The starting design was a 121-residue nanobody set against a largely helical surface of a viral ankyrin repeat domain protein.

Target sequence: MSAVQAIDAKKPLTTWDCTLAAEKGDLDQLRRLIDQGCPHNESASCQAAWRGDLATLQYLQAQGCAWTESTSAFAVAGNHFEALKWLVSQGCPIGMTTLNEVMAQNNTEMTLWVRNRIRSALQ

Starting nanobody: QVQLQESGGGLVQPGGSLRLSCAASGRISSNSRMSWFRQAPGKEREFVATATGVAGPTFYADSVQGRFTVSRDNAKNTVYLQMNSLKPEDTAVYYCAITQLRRGGDVLDYWGQGTQVTVSS

Co-folded model of the target and the binder:
Amino acid sequence: MSAVQAIDAKKPLTTWDCTLAAEKGDLDQLRRLIDQGCPHNESASCQAAWRGDLATLQYLQAQGCAWTESTSAFAVAGNHFEALKWLVSQGCPIGMTTLNEVMAQNNTEMTLWVRNRIRSALQ
Amino acid sequence: QVQLQESGGGLVQPGGSLRLSCAASGRISSNSRMSWFRQAPGKEREFVATATGVAGPTFYADSVQGRFTVSRDNAKNTVYLQMNSLKPEDTAVYYCAITQLRRGGDVLDYWGQGTQVTVSS
């Protein structure tokens, strides 16, 4: 619950507000929203991953925004190998949704990398 | 230039099903996001579902999770919304949106004109 009552009473913020800011790559707006108590979930991380936007991903991580295997899959969907590698290095899950997308994208180098990571996790 | 045409709306009884389609004309990149939004009378437009990429990693609003399925047919430049177990609360104009990420980070949004879904006995 936000401690700042006057602003929140007229137009409540939702997780989509943060998600949209991440989708647009508007990190300044995302900072303002979170300062105002805007809720956030993995949807915002997914959009930053889709953009390959490391600065926004790093900011969201610092704010405790959750990420899931969907976050990794969205990095693949946006064709952002460096963002994918960074997410996984920070503990972002990777699994079959991510593998299916990279194979459908027909990106040989990224597919091999994803397969190796999933194989290693099963060990 | 991308133009979007929604179809498949109509009147349906509670518990029923509808399938919405959104056909895009023009060039659509394979990494685009194809999304559905809705706007009920007197309410702000709200997110419903999105399909991204080729194999379609998806995301759904909590209110429709488990009842709606978004999918895309890239060969036809078409996104679908299968709506099952419809409730009166699902009554709204449903809008298709396509979001493309350009080089340099710019995002281009294209919106359809909307299709009415009415769930009523």

The structures and binding effects described here were computed rather than measured, and may be mistaken. Numbering runs sequentially along each chain and follows no antibody scheme.

The target's Trp50 lay between CDR1 and CDR3, met by the binder's Asn31, Arg33, Thr99 and Leu101. CDR2 covered the target's Phe74 and offered backbone hydrogen bonds to its Glu101, while CDR3 reached its charged Glu23, Lys24 and Arg51. The framework's Phe37 and Phe47 rested on the target's Trp16. This design was the first reference, and each round was built on and compared with the reference of the moment.

## Round 1: R33S and G56D

The binder's Arg33 made a salt bridge with the target's Glu23, hydrogen-bonded to Gln47 and lay against Trp50. In CDR2, the Gly56 backbone bonded to the target's Glu101. Together, R33S and G56D were predicted to leave the binder holding far less tightly. No reliable pose emerged. Serine may have been too short to cover Trp50, and aspartate may have repelled Glu101, but the effects could not be separated.

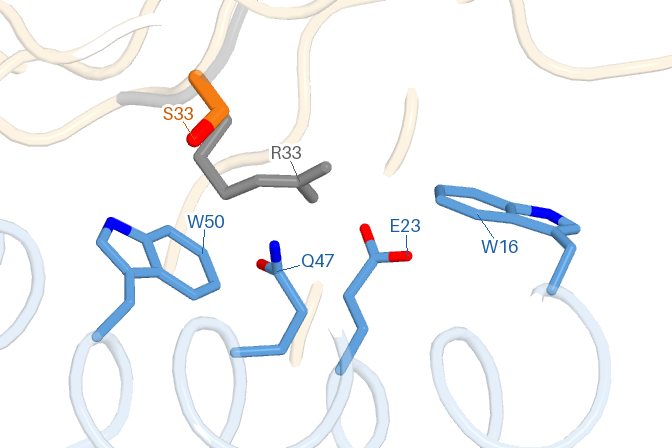
R33S laid onto the earlier pose, with the old side chain gray, the new one orange, and the target's Trp16, Glu23, Gln47 and Trp50 blue. Each close-up shows one of several predicted models, with close polar atoms joined by dashes; the description keeps to bonds found in a majority of the models.

## Round 2: S30F and R33Y

Both substitutions put aromatic rings in CDR1, where Ser30 grazed the target's Gln105 and Arg33 spanned its Glu23, Gln47 and Trp50. The predicted verdict was that the pair strongly destabilized binding. The variant could not be placed with confidence, so it is only a guess that one or both rigid rings fitted poorly.

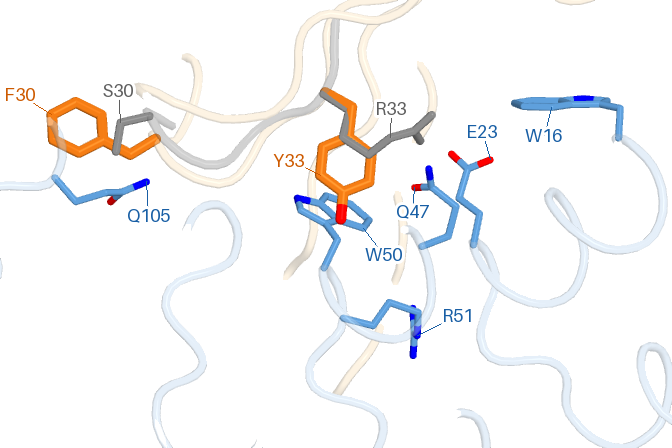
R33Y and S30F laid onto the earlier pose, near the target's Glu23, Gln47, Trp50 and Gln105.

## Round 3: P57I and F59M

In CDR2, Pro57 sat against the target's Ala73, Phe74 and Glu101, and Phe59 against its Glu42 and Ser43. If P57I and F59M were introduced, binding was expected to improve, and the variant became the reference.

Ile57 kept the proline's partners and added the target's Thr97, while Met59 kept the ring's partners and reached its Cys46 and Phe74. Fuller nonpolar packing around Phe74 apparently outweighed two losses: the binder's Thr52 left the target's Ala77, and Gly56 gave up its bond to Glu101.

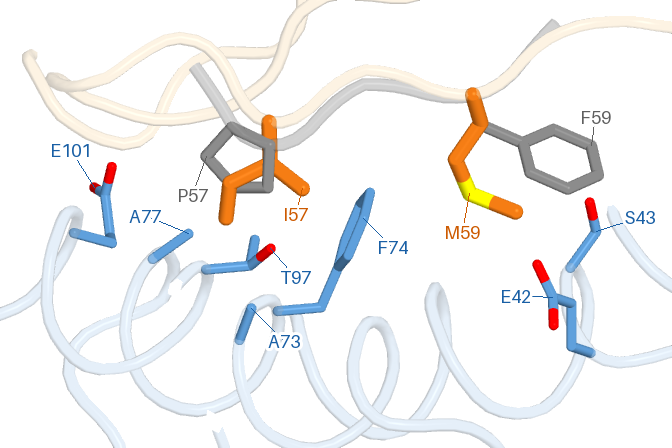
P57I and F59M among the target's Glu42, Ser43, Ala73, Phe74, Thr97 and Glu101.

## Round 4: V54L and L108P

The binder's Val54 touched the target's Ala104 and bonded through its backbone to Glu101, whereas Leu108 in CDR3 had no lasting contact. In the modelled complex, the double variant bound much less favorably than the reference and had no dependable pose. Leucine may have crowded the target helix, or proline may have distorted CDR3.

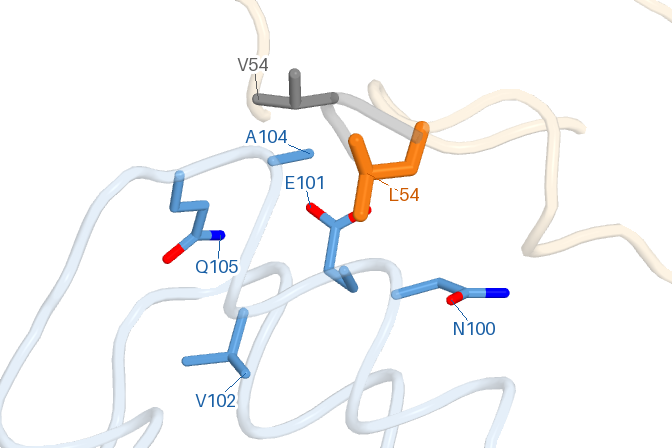
V54L laid onto the earlier pose, beside the target's Asn100, Glu101, Ala104 and Gln105.

## Round 5: Q100N

Gln100 in CDR3 only brushed the target's Trp50. After Q100N, the binder was expected to bind about as before, and the substitution was not kept. The shorter amide brushed the same ring, suggesting that its length mattered little.

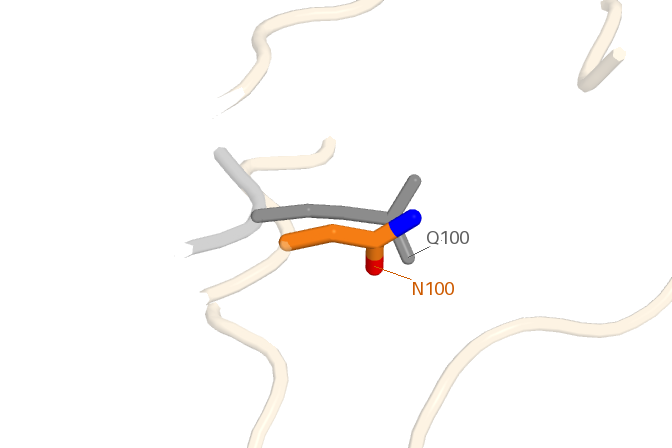
Q100N, with no target residue near enough to be drawn.

## Round 6: I57Y and M59T

The binder's Ile57 and Met59 shared the target's Phe74, with the first also reaching Thr97 and the second Cys46. With I57Y and M59T, predicted affinity fell sharply. No convincing pose was found. Tyrosine was plausibly too bulky, or threonine too short to replace methionine.

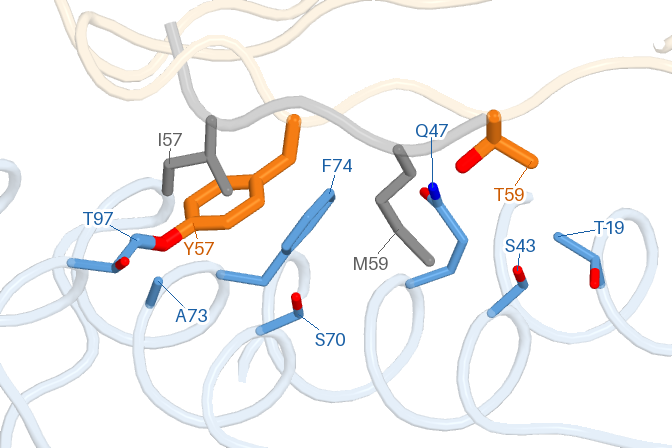
I57Y and M59T with the target's Ser43, Gln47, Ala73, Phe74 and Thr97.

## Round 7: S32G and T99D

Ser32 in CDR1 skimmed the target's Trp50, and Thr99 in CDR3 packed against it. S32G with T99D was predicted to leave the binder holding less tightly.

Gly32 still skimmed the ring, but Asp99 lost that packing and put a negative charge near the target's Glu23. The binder's Asp109 no longer sat close to Glu23, but it also lost its salt bridge to the target's Lys24. Repulsion was a reasonable explanation, though glycine could also have loosened CDR1.

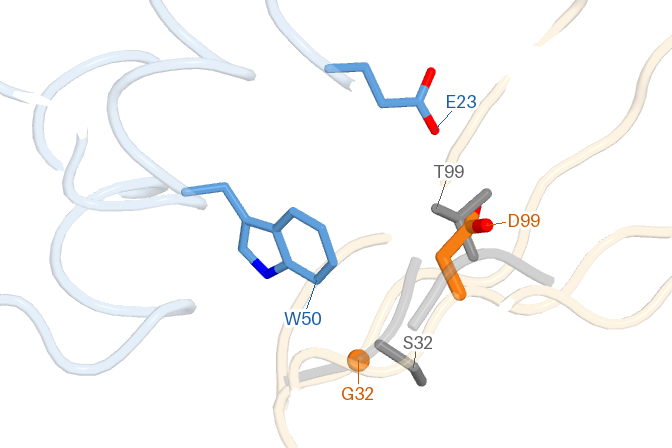
T99D and S32G beside the target's Glu23 and Trp50.

## Round 8: G53F and V107P

Gly53 in CDR2 lay just within reach of the target's Ala77 and Glu101, and Val107 in CDR3 leaned on its Lys24. The computed verdict on this pair was a large loss of binding.

Phe53 found no steady partner, and Pro107 left Lys24, merely grazing the target's Glu23 and Arg51. The binder's Arg33 shifted its packing from Glu23 to Phe74, its Val54 lost the bond to Glu101, and its Leu101 came off Arg51. Such scattered changes suggested that the loops had been disturbed.

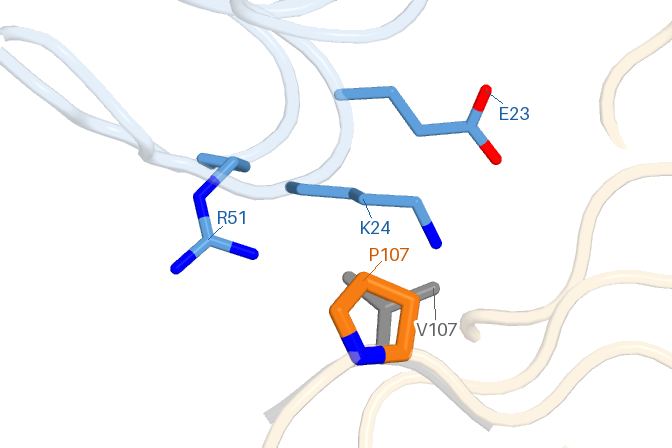
V107P near the target's Glu23, Lys24 and Arg51.

## Round 9: V54G and M59F

The binder's Val54 engaged the target's Glu101 and Ala104, while Met59 lay along its Glu42, Ser43, Cys46 and Phe74. If V54G and the reversion M59F were introduced, binding was predicted to weaken greatly.

Gly54 made only glancing contacts, and Phe59 missed Cys46 and Phe74. Packing also disappeared between the binder's Ile57 and the target's Thr97, and between its Arg33 and the target's Glu23. This fitted the idea that flexible methionine reached where a ring could not, although losing the valine may have mattered as much.

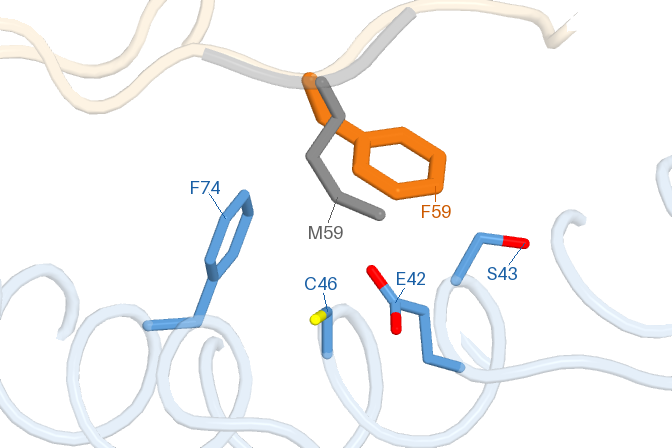
M59F against the target's Glu42, Ser43, Cys46 and Phe74.

## Round 10: T52V

Thr52 in CDR2 rested on the target's Phe74. In the modelled complex, T52V was predicted to bind more favorably than the reference, and it took its place. Val52 kept Phe74 and recovered the contact with the target's Ala77. Exchanging a hydroxyl for a methyl preserved the branched shape and presumably suited these nonpolar neighbors better.

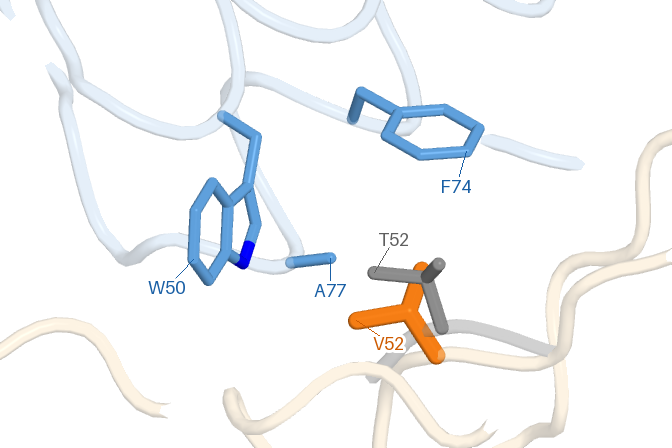
T52V beside the target's Trp50, Phe74 and Ala77.

## Round 11: N31S and G56L

The binder's Asn31 made a backbone hydrogen bond to the target's Trp50, and Gly56 now only grazed its Glu101. After N31S and G56L, the binder was predicted to bind more loosely. Both contacts survived, and the binder's Thr99 even gained a hydrogen bond to the target's Glu23, so the contacts did not explain the decline.

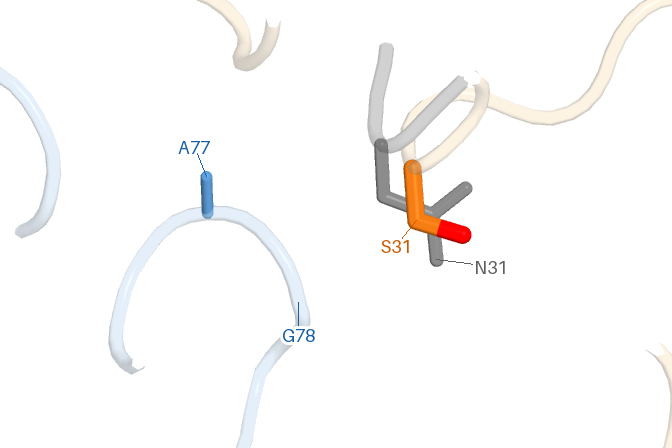
N31S near the target's Ala77 and Gly78.

## Round 12: V52A and I57N

The binder's Val52 covered the target's Phe74 and Ala77, and Ile57 its Ala73, Phe74, Thr97 and Glu101. With V52A and I57N, computed affinity dropped steeply, leaving no trustworthy pose. Shrinking one side chain and making the other polar probably stripped hydrophobic cover from Phe74.

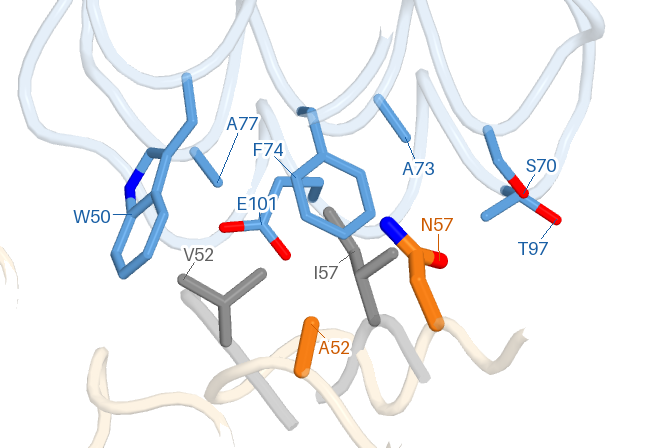
I57N and V52A among the target's Ala73, Phe74, Ala77, Thr97 and Glu101.

## Round 13: R33Q and L108Q

The binder's Arg33 still paired with the target's Glu23 and contacted Gln47 and Trp50, while Leu108 had no steady partner. R33Q with L108Q was expected to leave the binder holding more tightly, and both entered the reference.

Gln33 gave up the salt bridge but kept the Gln47 hydrogen bond and the Trp50 packing, and Glu23 accepted a hydrogen bond from the binder's Thr99. The positive charge thus seemed dispensable, provided the side chain could still serve Gln47 and Trp50, as serine and tyrosine perhaps could not. Gln108 made no lasting contact, but an indirect contribution could not be excluded.

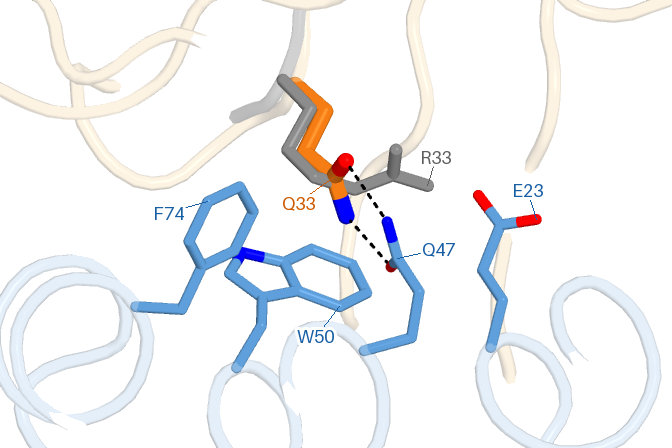
R33Q with the target's Glu23, Gln47, Trp50 and Phe74.

## Round 14: I57E and V107G

The binder's Ile57 sat among the target's Ala73, Phe74, Thr97 and Glu101, and Val107 against its Lys24. The prediction judged this pair severely destabilizing for binding, with no reliable placement. Glutamate would have brought charge onto a largely nonpolar patch beside the acidic Glu101, and glycine would have removed the packing on Lys24.

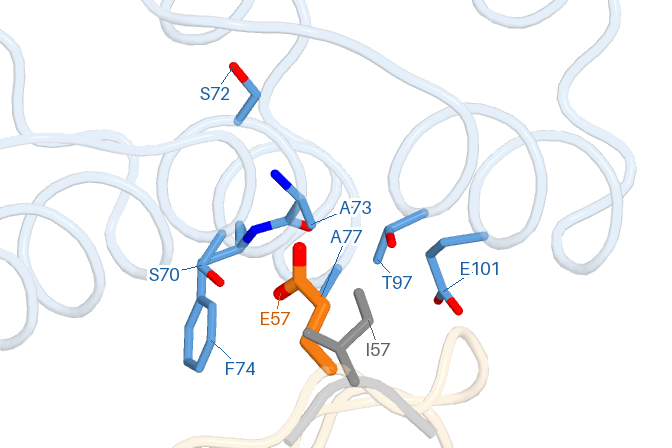
I57E laid onto the earlier pose, among the target's Ala73, Phe74, Thr97 and Glu101.

## Round 15: T99V and L101W

In CDR3, Thr99 bonded to the target's Glu23 and touched Trp50, while Leu101 lay on its Trp50 and Arg51. If T99V and L101W were introduced, binding was expected to weaken.

Both new residues kept those neighbors, but valine could not hydrogen-bond to Glu23. The binder's Gly105 lost its backbone bond to Arg51, and its Phe47 and Val52 came off the target's Trp16 and Ala77, respectively. New packing of the binder's Ala55 on the target's Glu101 apparently did not make up for the missing hydroxyl, the tryptophan's bulk, or both.

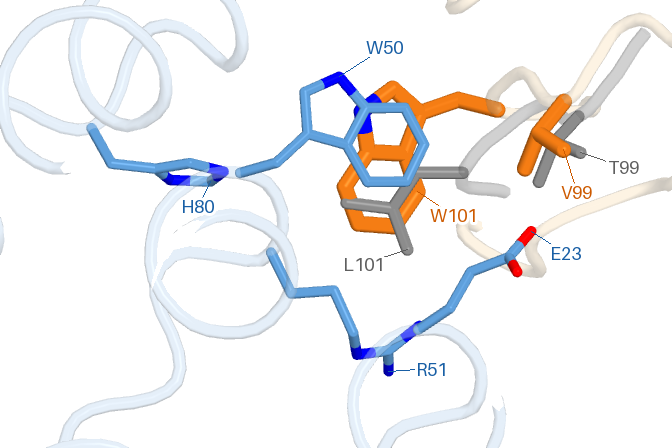
L101W and T99V near the target's Glu23, Trp50, Arg51 and His80.

## Round 16: M59N

The binder's Met59 now lay against the target's Ser43, Cys46 and Phe74. In the modelled complex, M59N bound far less favorably than the reference. The nanobody took a different pose, with Asn59 touching the target's Thr15 and hydrogen-bonding to its Asn41 and Ser43. This lone substitution suggested that methionine's long nonpolar chain helped seat the binder in a way new polar bonds could not replace.

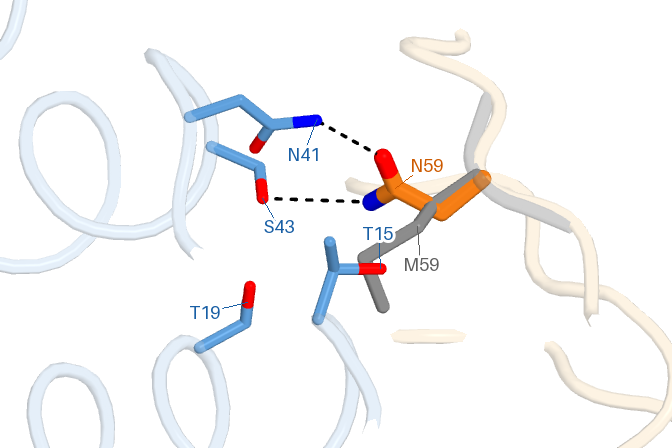
M59N, with the old binder laid onto the new pose, beside the target's Thr15, Thr19, Asn41 and Ser43.

## Round 17: V54T

The binder's Val54 touched the target's Ala104 and bonded through its backbone to Glu101. After V54T, predicted binding was much as before, and the reference stood. Thr54 kept both contacts, so a small branched shape seemed sufficient here, with or without a hydroxyl.

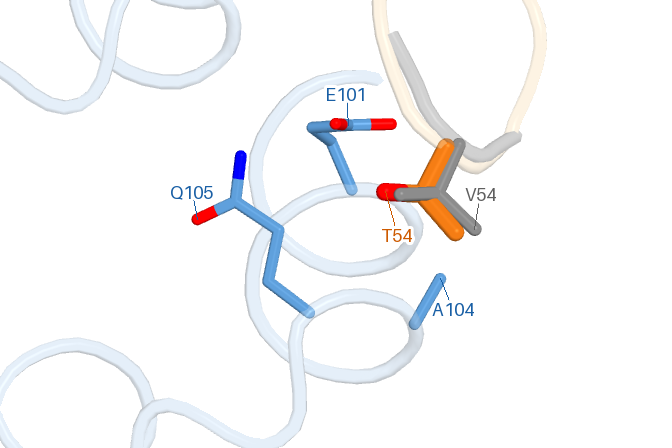
V54T beside the target's Glu101, Ala104 and Gln105.

## The resulting design

The best design was the reference from round 13, carrying R33Q, T52V, P57I, F59M and L108Q. It was predicted to bind far better than the start, through a confidently modelled interface.

Final nanobody: QVQLQESGGGLVQPGGSLRLSCAASGRISSNSQMSWFRQAPGKEREFVATAVGVAGITMYADSVQGRFTVSRDNAKNTVYLQMNSLKPEDTAVYYCAITQLRRGGDVQDYWGQGTQVTVSS

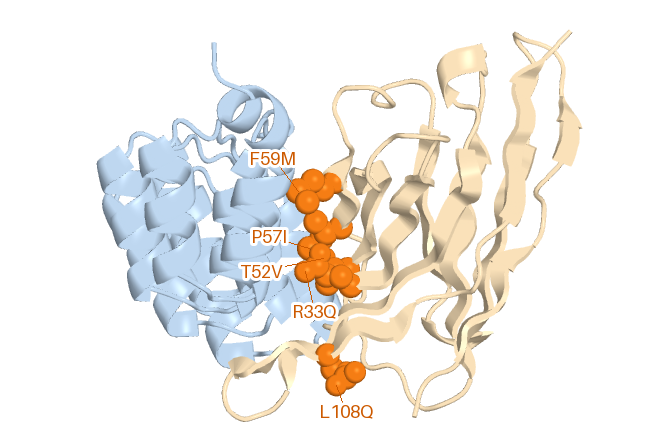
The whole final complex, with the target pale blue, the binder pale orange, and side chains that differ from the start as orange spheres.

## What the target wanted

The predictions favored aliphatic CDR2 side chains around the target's Phe74: valine at 52, isoleucine at 57 and methionine at 59. Beside them, a small branched residue at 54 met the target's Ala104, while the backbone at 54 and 55 bonded to its Glu101.

Around the target's Trp50, they favored glutamine at 33 bonding to its Gln47, threonine at 99 bonding to its Glu23, and leucine at 101 reaching its Arg51. The final model also retained the framework phenylalanines on the target's Trp16, and Val107 and Asp109 on its Lys24, and showed a salt bridge from the binder's Glu44 to the target's Lys11.

The clearest thing to avoid was a short polar residue at binder position 59. Less certainly, because they came in paired substitutions, the predictions disfavored polar or aromatic residues at 57, serine or tyrosine at 33, acids facing the target's Glu23 or Glu101, bulk in place of the CDR2 glycines, and proline at 107 or 108.